# Nanobody contacts with a bacterial ABM domain-containing protein

The starting design is a nanobody that sits against the strands, a loop and a neighbouring helical region of a bacterial ABM domain-containing protein. All structures and binding effects described here are model predictions, not experimental findings.

Target sequence: MFARVITVHAQPGKIDEAATVYRDSIIPAAKNQKGFKDAMLLTDPVTGKGISVTLWETEADQKASEASGYVSQQLAKIVPLLAGPPVRESFVVSAKG

Starting nanobody: QVQLVESGGGLVQAGGSLRLSCAASESISSFEYMGWFRQAPGPEREFVATIDLRDGLTYYRNSVKGRFTISRDNAKNTVYLQMNNMKPEDTAVYYCAARRPGSPPGRNYFDYWGQGTQVTVSS

Predicted structure:
Amino acid sequence: MFARVITVHAQPGKIDEAATVYRDSIIPAAKNQKGFKDAMLLTDPVTGKGISVTLWETEADQKASEASGYVSQQLAKIVPLLAGPPVRESFVVSAKG
Amino acid sequence: QVQLVESGGGLVQAGGSLRLSCAASESISSFEYMGWFRQAPGPEREFVATIDLRDGLTYYRNSVKGRFTISRDNAKNTVYLQMNNMKPEDTAVYYCAARRPGSPPGRNYFDYWGQGTQVTVSS
């Protein structure tokens, strides 16, 4: 199982709006992607920092979601709310409870 | 020590085009991300465009999407920003930035920065 982690910082006062877009638009779209397993968004409302964690059954499924333009389409929904660029990282899920 | 050197700034009329270059002192394949930021008069530097050097995915600030294009030339260790249909609000000092693999995500998303190049758009 593999994870894509995207770190963002929202503009002042915009983190709740970003979380609403994540819940109402980004998560539903993720559920339609091949190999999608789970998603969570972690936020610090004081700093506006957000961390999106999405879980994928295989590395190939994760990479296909990136190559298809799906990730870019989802990021476009929140980029207007951000103060800086999204940073995308990939991990192996070595342990999960 | 990594050095990033911007060039290609200058004066351009509204609606015109300009191409910025950022030459790195080492292979850009050693970086995870490179990108362009800008600072107009005021305290904050804003993101403009970034490219993930691992697979070529690009991200743009909404106000420049469709007008600006980030690209790379690995053989020249250079990242470019093609700026078309420029507007007075694009006037700023433009900075190149780069991030190595394994840097923690945090306050310092980008590890290396150029000295900047001035871009001025007259109406």

Numbering is sequential along each chain and follows no antibody scheme, and residues belong to the nanobody unless assigned to the target. Phe37, Phe47, Thr50 and Phe110 gather around target Pro85. In CDR1, Tyr33 hydrogen-bonds to the backbone of target Arg88, whose side chain forms salt bridges with Asp52 and Asp55 of CDR2. CDR3 reaches across the strands to target Thr7, His9, Val87 and Glu89.

## CDR2 and its neighbours around target Arg88

Step 1 combines p.Leu57Trp and p.Arg99Met, for a predicted gain. Leu57 lies against target Glu66, whereas the indole, in a shifted pose, covers target Leu75 and Arg88, plausibly suiting both a hydrophobic side chain and a flat cation. In CDR3, Met99 gives up the arginine's salt bridge to target Glu89 and only grazes target Val87. Both swaps carry forward into the reference, the best design so far.

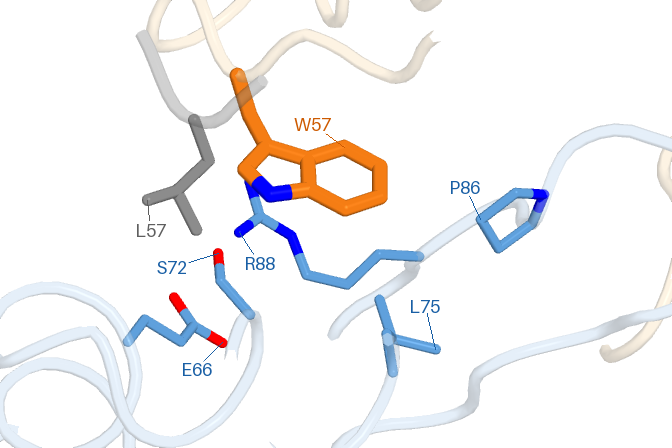
The p.Leu57Trp swap, with the old side chain in gray, the new in orange, and target residues including Glu66, Leu75 and Arg88 in blue. Only one of the repeated predictions is pictured each time, with dashes for its possible hydrogen bonds; a bond that most other predictions lack is treated as absent in the text.

Step 2, p.Trp57Leu with p.Gly106Thr, is inferior to the reference by the score. The pose moves, and leucine fails to reproduce the indole's packing. The backbone of Gly106 hydrogen-bonds to target Thr7, Lys49 and Glu89, but threonine merely brushes target His9. Either loss could matter.

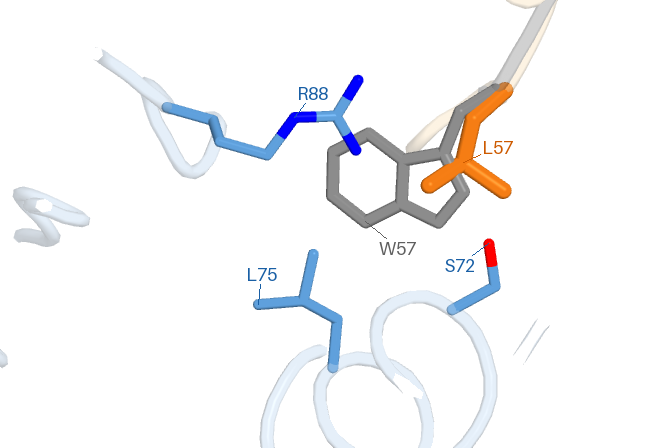
The p.Trp57Leu swap near target Ser72, Leu75 and Arg88, with the old binder overlaid on the new pose.

In step 3, p.Tyr59Met, p.Ser103Arg and p.Phe110Lys give a predicted loss. The model cannot place this variant reliably, so its contacts are unknown. Removing the Tyr59 ring from target Val79 and Pro86 may be costly, as may putting a charge near the nonpolar target Pro85.

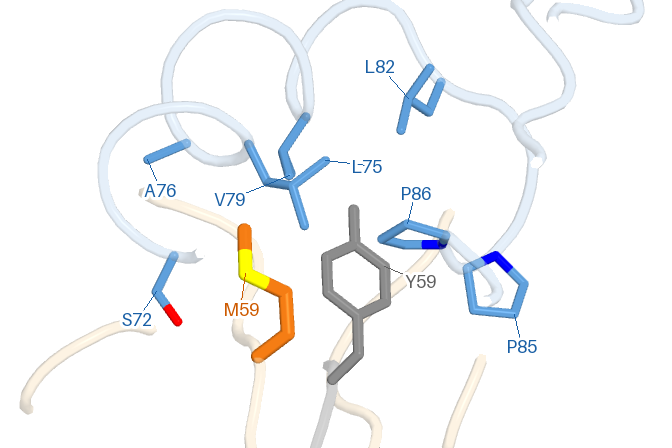
The p.Tyr59Met swap among target Leu75, Val79 and Pro86.

With p.Tyr33Met, p.Thr50Tyr and p.Met99Ile, the design in step 4 is less likely to bind, by the model. Its pose is uncertain. Methionine lacks the hydroxyl that Tyr33 can offer the backbone of target Arg88, and a tyrosine may be too large for the place Thr50 occupies against target Pro85.

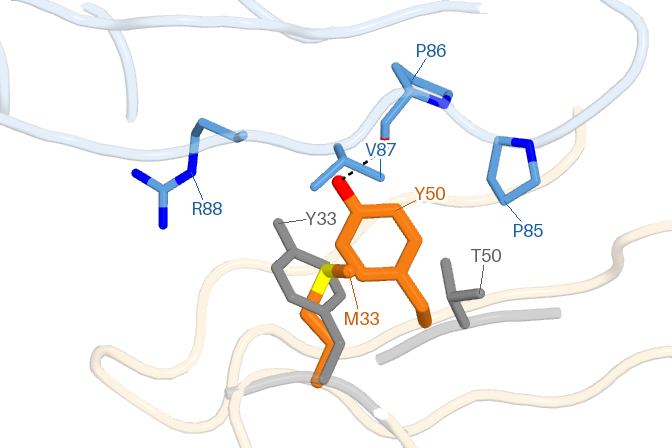
The p.Thr50Tyr and p.Tyr33Met swaps along target Pro85 to Arg88.

Step 5 introduces p.Asp52Tyr, p.Arg107Lys and p.Asn108Tyr, and the predicted loss is large. In the reference, Asp52 pairs with target Arg88, while Asn108 rests on target Thr7 and Val87 and hydrogen-bonds to target His9. Bulky rings could disrupt both sites, although no dependable pose emerges to confirm this.

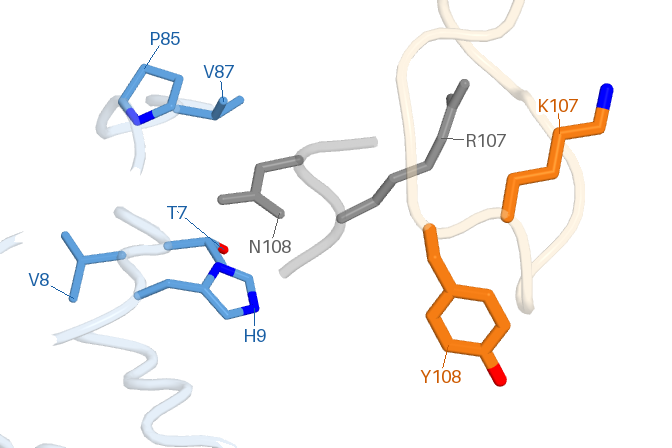
The p.Asn108Tyr and p.Arg107Lys swaps, overlaid on the reference pose near target Thr7, His9 and Val87.

Step 6 makes p.Trp57Leu alone and is inferior by the score. Packing against target Leu75 and Arg88 dwindles to glancing contact with target Ser72 and Arg88, and Tyr59 loses target Val79. This isolated reversal shows that tryptophan contributes in its own right, probably by spanning a surface that leucine cannot.

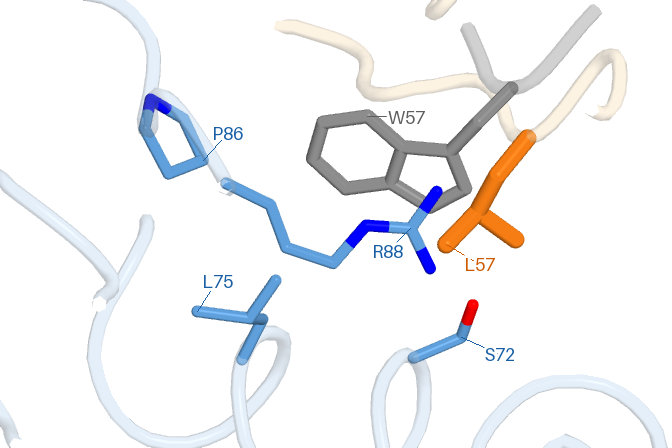
The p.Trp57Leu swap beside target Ser72, Leu75 and Arg88.

The single swap of step 7, p.Asp55Thr, brings a large predicted loss. No reliable pose remains. Asp55 lies close to the like charge of target Glu66, but it also pairs with target Arg88. Neutral threonine removes both effects, so the salt bridge appears to be worth more than relief from the repulsion.

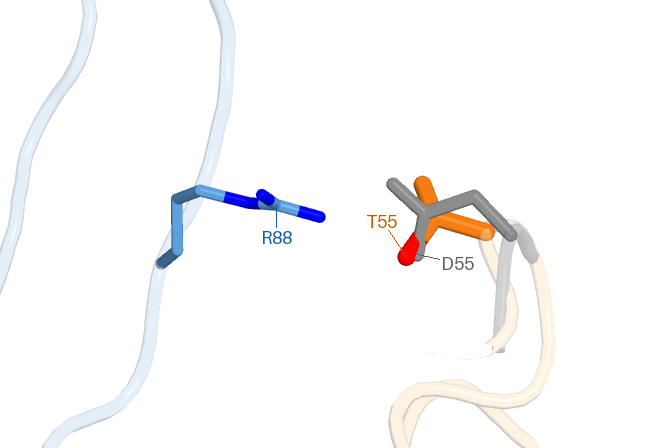
The p.Asp55Thr swap, overlaid on the reference pose beside target Arg88.

Step 8, p.Tyr33Gly, leaves the nanobody less likely to bind, by the model. Glycine has no side chain to cover target Val87 or reach the backbone of target Arg88, and the complex becomes poorly defined. The tyrosine probably helps fix CDR1 against this strand.

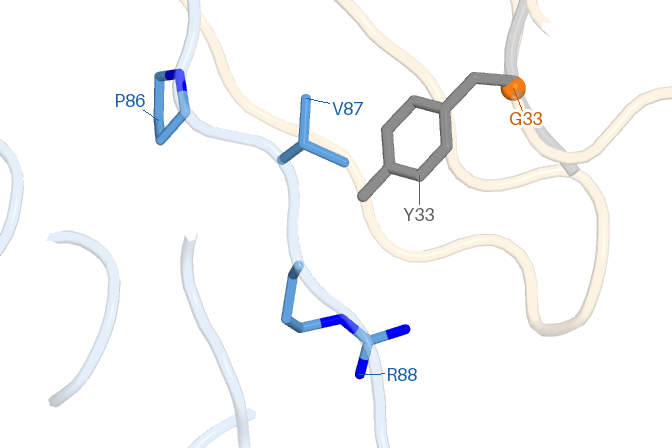
The p.Tyr33Gly swap next to target Pro86, Val87 and Arg88.

Pairing p.Asp55Asn with p.Tyr59Trp in step 9 is far inferior by the score. The binding mode is unresolved. Asparagine keeps the shape of aspartate without its charge, consistent with a need for the salt bridge to target Arg88, but the larger ring near target Val79 and Pro86 may share responsibility.

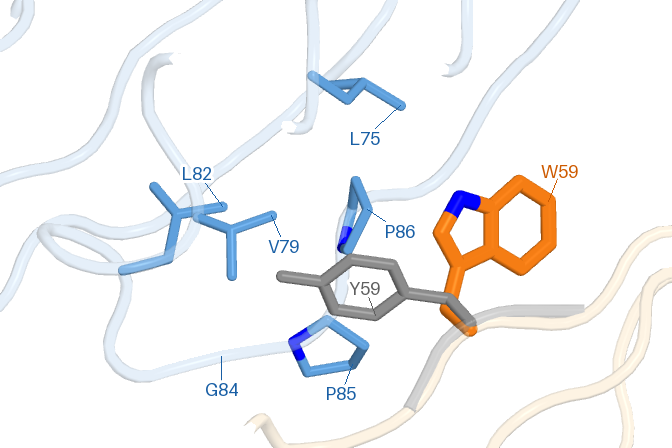
The p.Tyr59Trp swap, overlaid on the reference pose near target Leu75, Val79 and Pro86.

## The CDR loops along the target strands

Step 10 combines p.Pro105Leu, p.Gly106Val and p.Tyr109Gly, for a large predicted gain. Beforehand, Pro105 lies on target Phe91 and the Gly106 backbone bonds to target Thr7, Lys49 and Glu89. Afterwards the pose shifts, and the backbones of Pro104 and Leu105 both hydrogen-bond to target Lys49, which Val106 only skims. Position 109 has no stable contact in either design, while Phe47 gains target Val79. The benefit may come from a reshaped loop more than from new side-chain packing, and no swap can be credited alone. All three enter the reference.

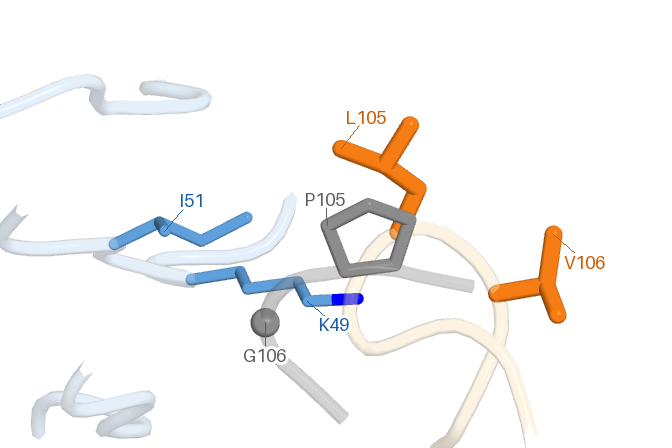
The p.Gly106Val and p.Pro105Leu swaps near target Lys49 and Ile51, with the old binder overlaid on the new pose.

In step 11, p.Tyr33Trp and p.Leu105Arg make binding far less likely, by the model. The variant has no trustworthy placement. Tryptophan is aromatic but may not reproduce the tyrosine's bond to the backbone of target Arg88, and arginine adds positive charge where the loop meets target Lys49.

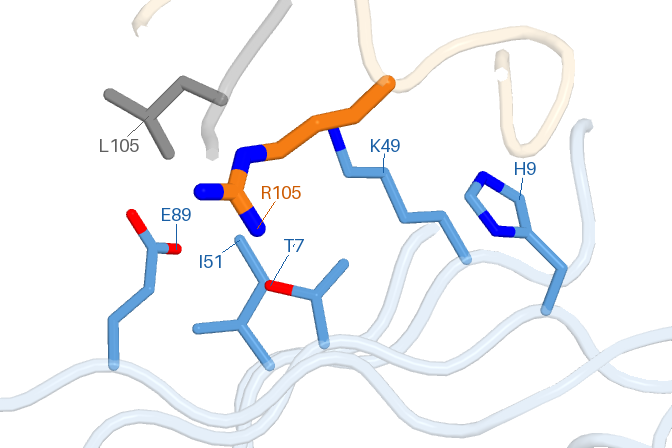
The p.Leu105Arg swap, overlaid on the reference pose near target Lys49, Ile51 and Glu89.

Step 12 joins p.Asp52Tyr to p.Tyr59Trp, with a large predicted loss. One swap removes a charged partner of target Arg88, and the other enlarges a ring already seated against target Leu75, Val79 and Pro86. The pose is indeterminate, and the two effects cannot be separated.

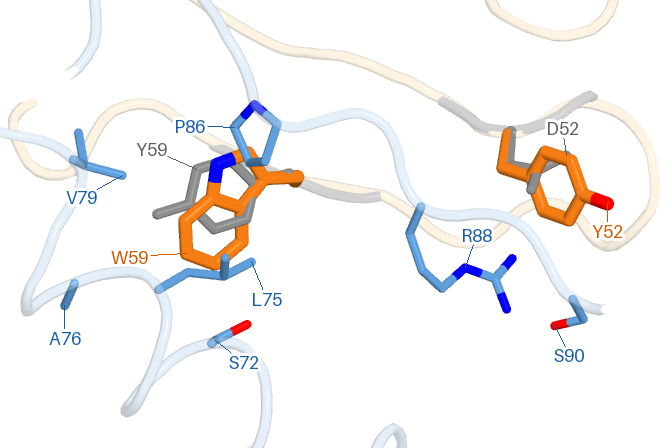
The p.Tyr59Trp and p.Asp52Tyr swaps, overlaid on the reference pose near target Leu75, Val79 and Arg88.

Step 13, p.Asp52Pro with p.Phe110Gly, is far inferior by the score. Again the model settles on no arrangement. Proline cannot pair with target Arg88 and may distort CDR2. Phe110 has only marginal contact with target Pro85, though its removal could also unsettle the nanobody itself.

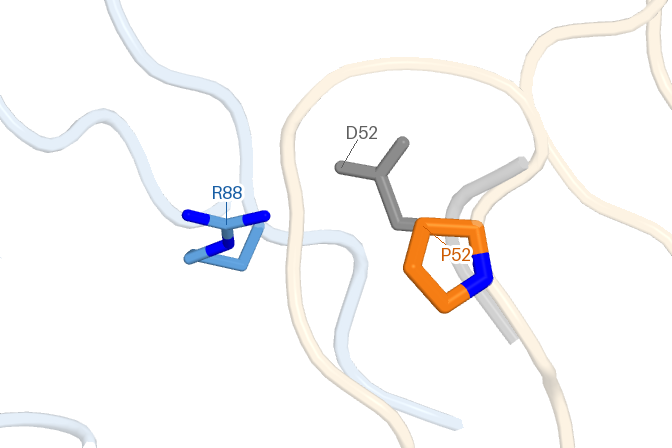
The p.Asp52Pro swap, overlaid on the reference pose beside target Arg88.

After p.Glu32Ala in step 14, the design is more likely to bind, by the model. Glu32 in CDR1 presses against target Glu89, bringing two negative charges together, whereas alanine makes no persistent contact. Relief of repulsion is the likely explanation, and unlike Asp55, this acid has no salt bridge to lose. The reference now includes Ala32.

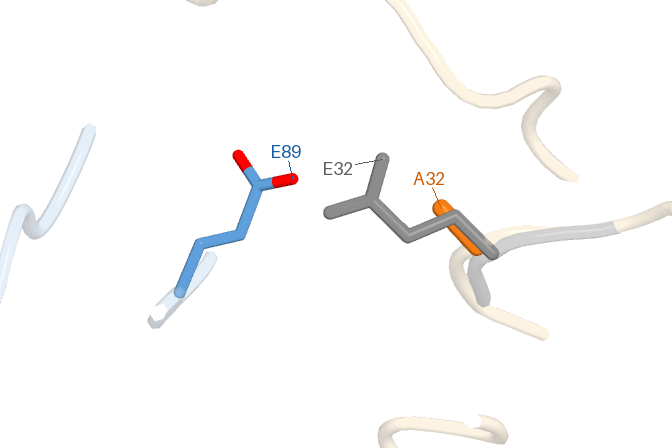
The p.Glu32Ala swap opposite target Glu89.

## Aromatic contacts at the target helix and adjoining strand

Step 15 makes p.Tyr59Trp and p.Leu105Tyr, giving a large predicted loss. Trp59 keeps the tyrosine's contacts with target Ser72, Leu75, Val79 and Pro86 and adds target Pro85, while Tyr105 retains the backbone bond to target Lys49. However, the pose shifts, and Pro104 loses its hold on target Val5, Phe91 and Lys49. Added bulk seems to buy local contact at the expense of fit elsewhere.

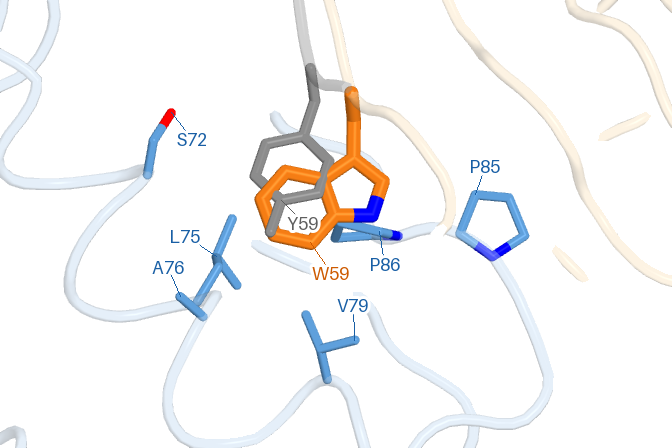
The p.Tyr59Trp swap among target Ser72, Leu75, Val79, Pro85 and Pro86.

With p.Tyr33Arg, step 16 is far inferior by the score. Arginine still touches target Val87 and bonds to the backbone of target Arg88, but no longer packs against that residue. The hydrogen bond alone appears insufficient, and a neutral ring probably suits the neighbouring cation better than another positive charge.

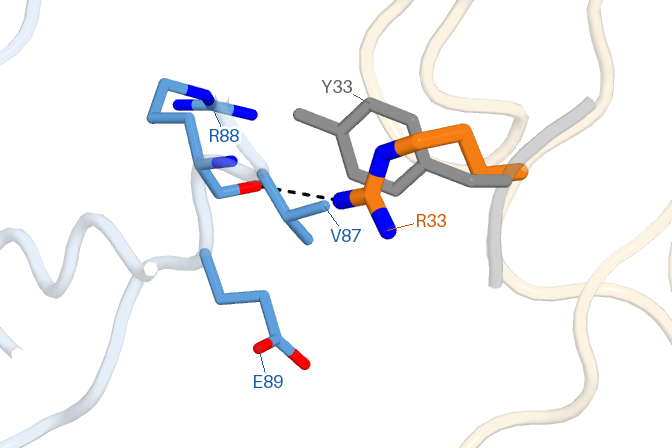
The p.Tyr33Arg swap beside target Val87, Arg88 and Glu89.

In step 17, p.Tyr59Gly, p.Gly109Ala and p.Phe110Tyr make the design far less likely to bind, by the model. No credible pose is found. Positions 109 and 110 make only light contact in the reference, so stripping the Tyr59 ring from the target helix is a plausible cause, though not an isolated one.

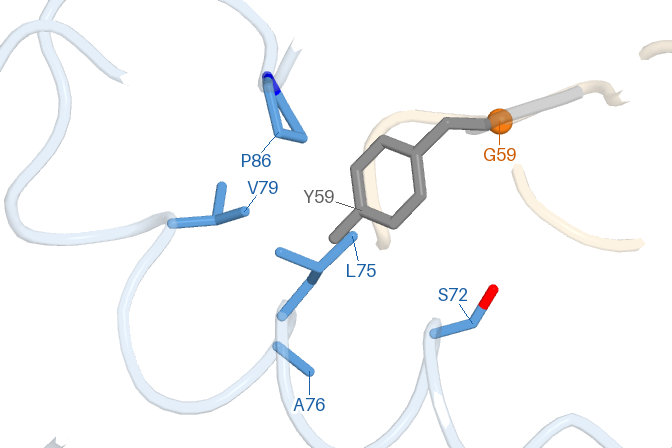
The p.Tyr59Gly swap, overlaid on the reference pose near target Ser72, Leu75, Val79 and Pro86.

Step 18 couples p.Arg54Ser and p.Tyr59His, and a large predicted loss follows. Serine gives up only a faint contact with target Ser90. Histidine retains target Leu75 and Pro86 but loses target Ser72 and Val79, suggesting that the smaller, more polar ring covers too little of the helix.

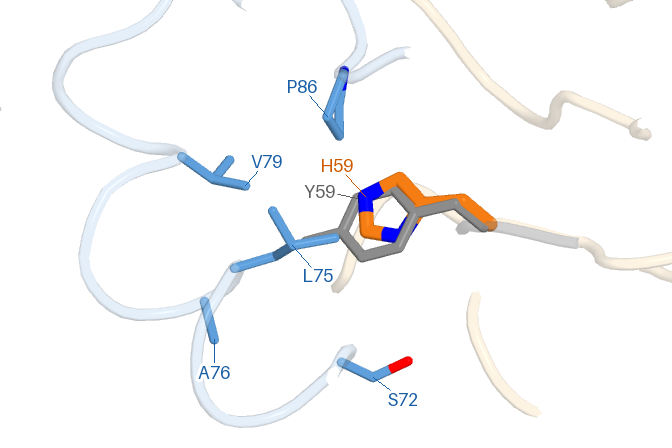
The p.Tyr59His swap facing target Ser72, Leu75, Val79 and Pro86.

Step 19, comprising p.Trp57Leu, p.Leu105Pro and p.Val106Ser, is far inferior by the score. Leucine again forfeits the indole's packing on target Leu75 and Arg88. In the shifted pose, Pro105 lies on target Thr7 and Val87 without the bond to target Lys49, and Ser106 grazes target His9. Tyr33, Tyr59 and Pro104 also lose packing, so the cost may be spread across the interface.

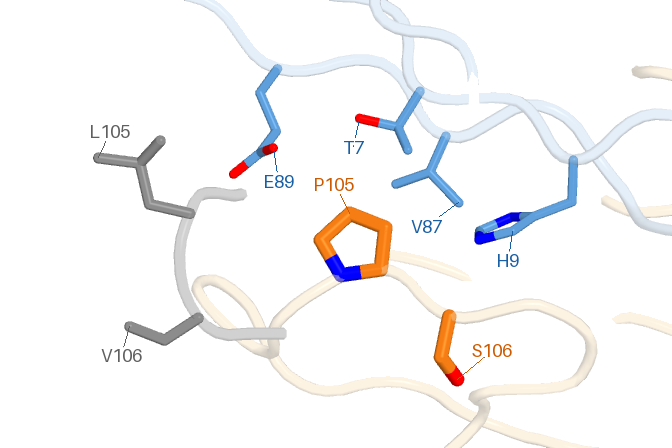
The p.Leu105Pro and p.Val106Ser swaps near target Thr7, His9 and Val87, with the old binder overlaid on the new pose.

## The interface as a whole

The best design is the reference from step 14, which is far superior to the start by the score and has a confidently predicted interface. It carries p.Glu32Ala, p.Leu57Trp, p.Arg99Met, p.Pro105Leu, p.Gly106Val and p.Tyr109Gly.

Final nanobody: QVQLVESGGGLVQAGGSLRLSCAASESISSFAYMGWFRQAPGPEREFVATIDLRDGWTYYRNSVKGRFTISRDNAKNTVYLQMNNMKPEDTAVYYCAAMRPGSPLVRNGFDYWGQGTQVTVSS

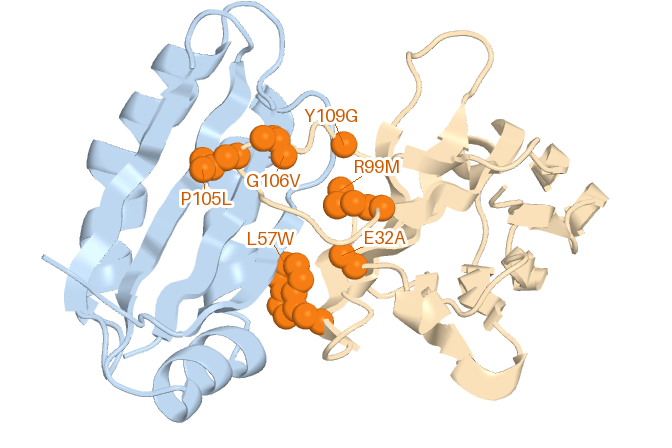
The final complex, with the target in pale blue, the nanobody in pale orange and side chains that differ from the start as orange spheres.

The predictions favor a binder that surrounds target Arg88, with acids at 52 and 55, a broad indole at 57, and a tyrosine at 33 that both packs and bonds to the backbone. Single swaps support positions 33, 55 and 57, while the case for Asp52 rests on combinations. So does the case for Tyr59, whose ring appears well sized for target Ser72, Leu75, Val79 and Pro86. Phe37, Phe47 and Thr50 enclose target Pro85, although the two phenylalanines are never varied.

In CDR3, the favored loop places Pro104 on target Val5 and Phe91, offers backbone hydrogen bonds to target Lys49, and pairs Arg107 with target Glu89. At position 32, a small neutral residue is preferred to an acid facing that same glutamate. The predictions argue against neutralizing the partners of target Arg88, shrinking Trp57, replacing Tyr33, or changing the ring size at 59, even when a larger ring adds contact.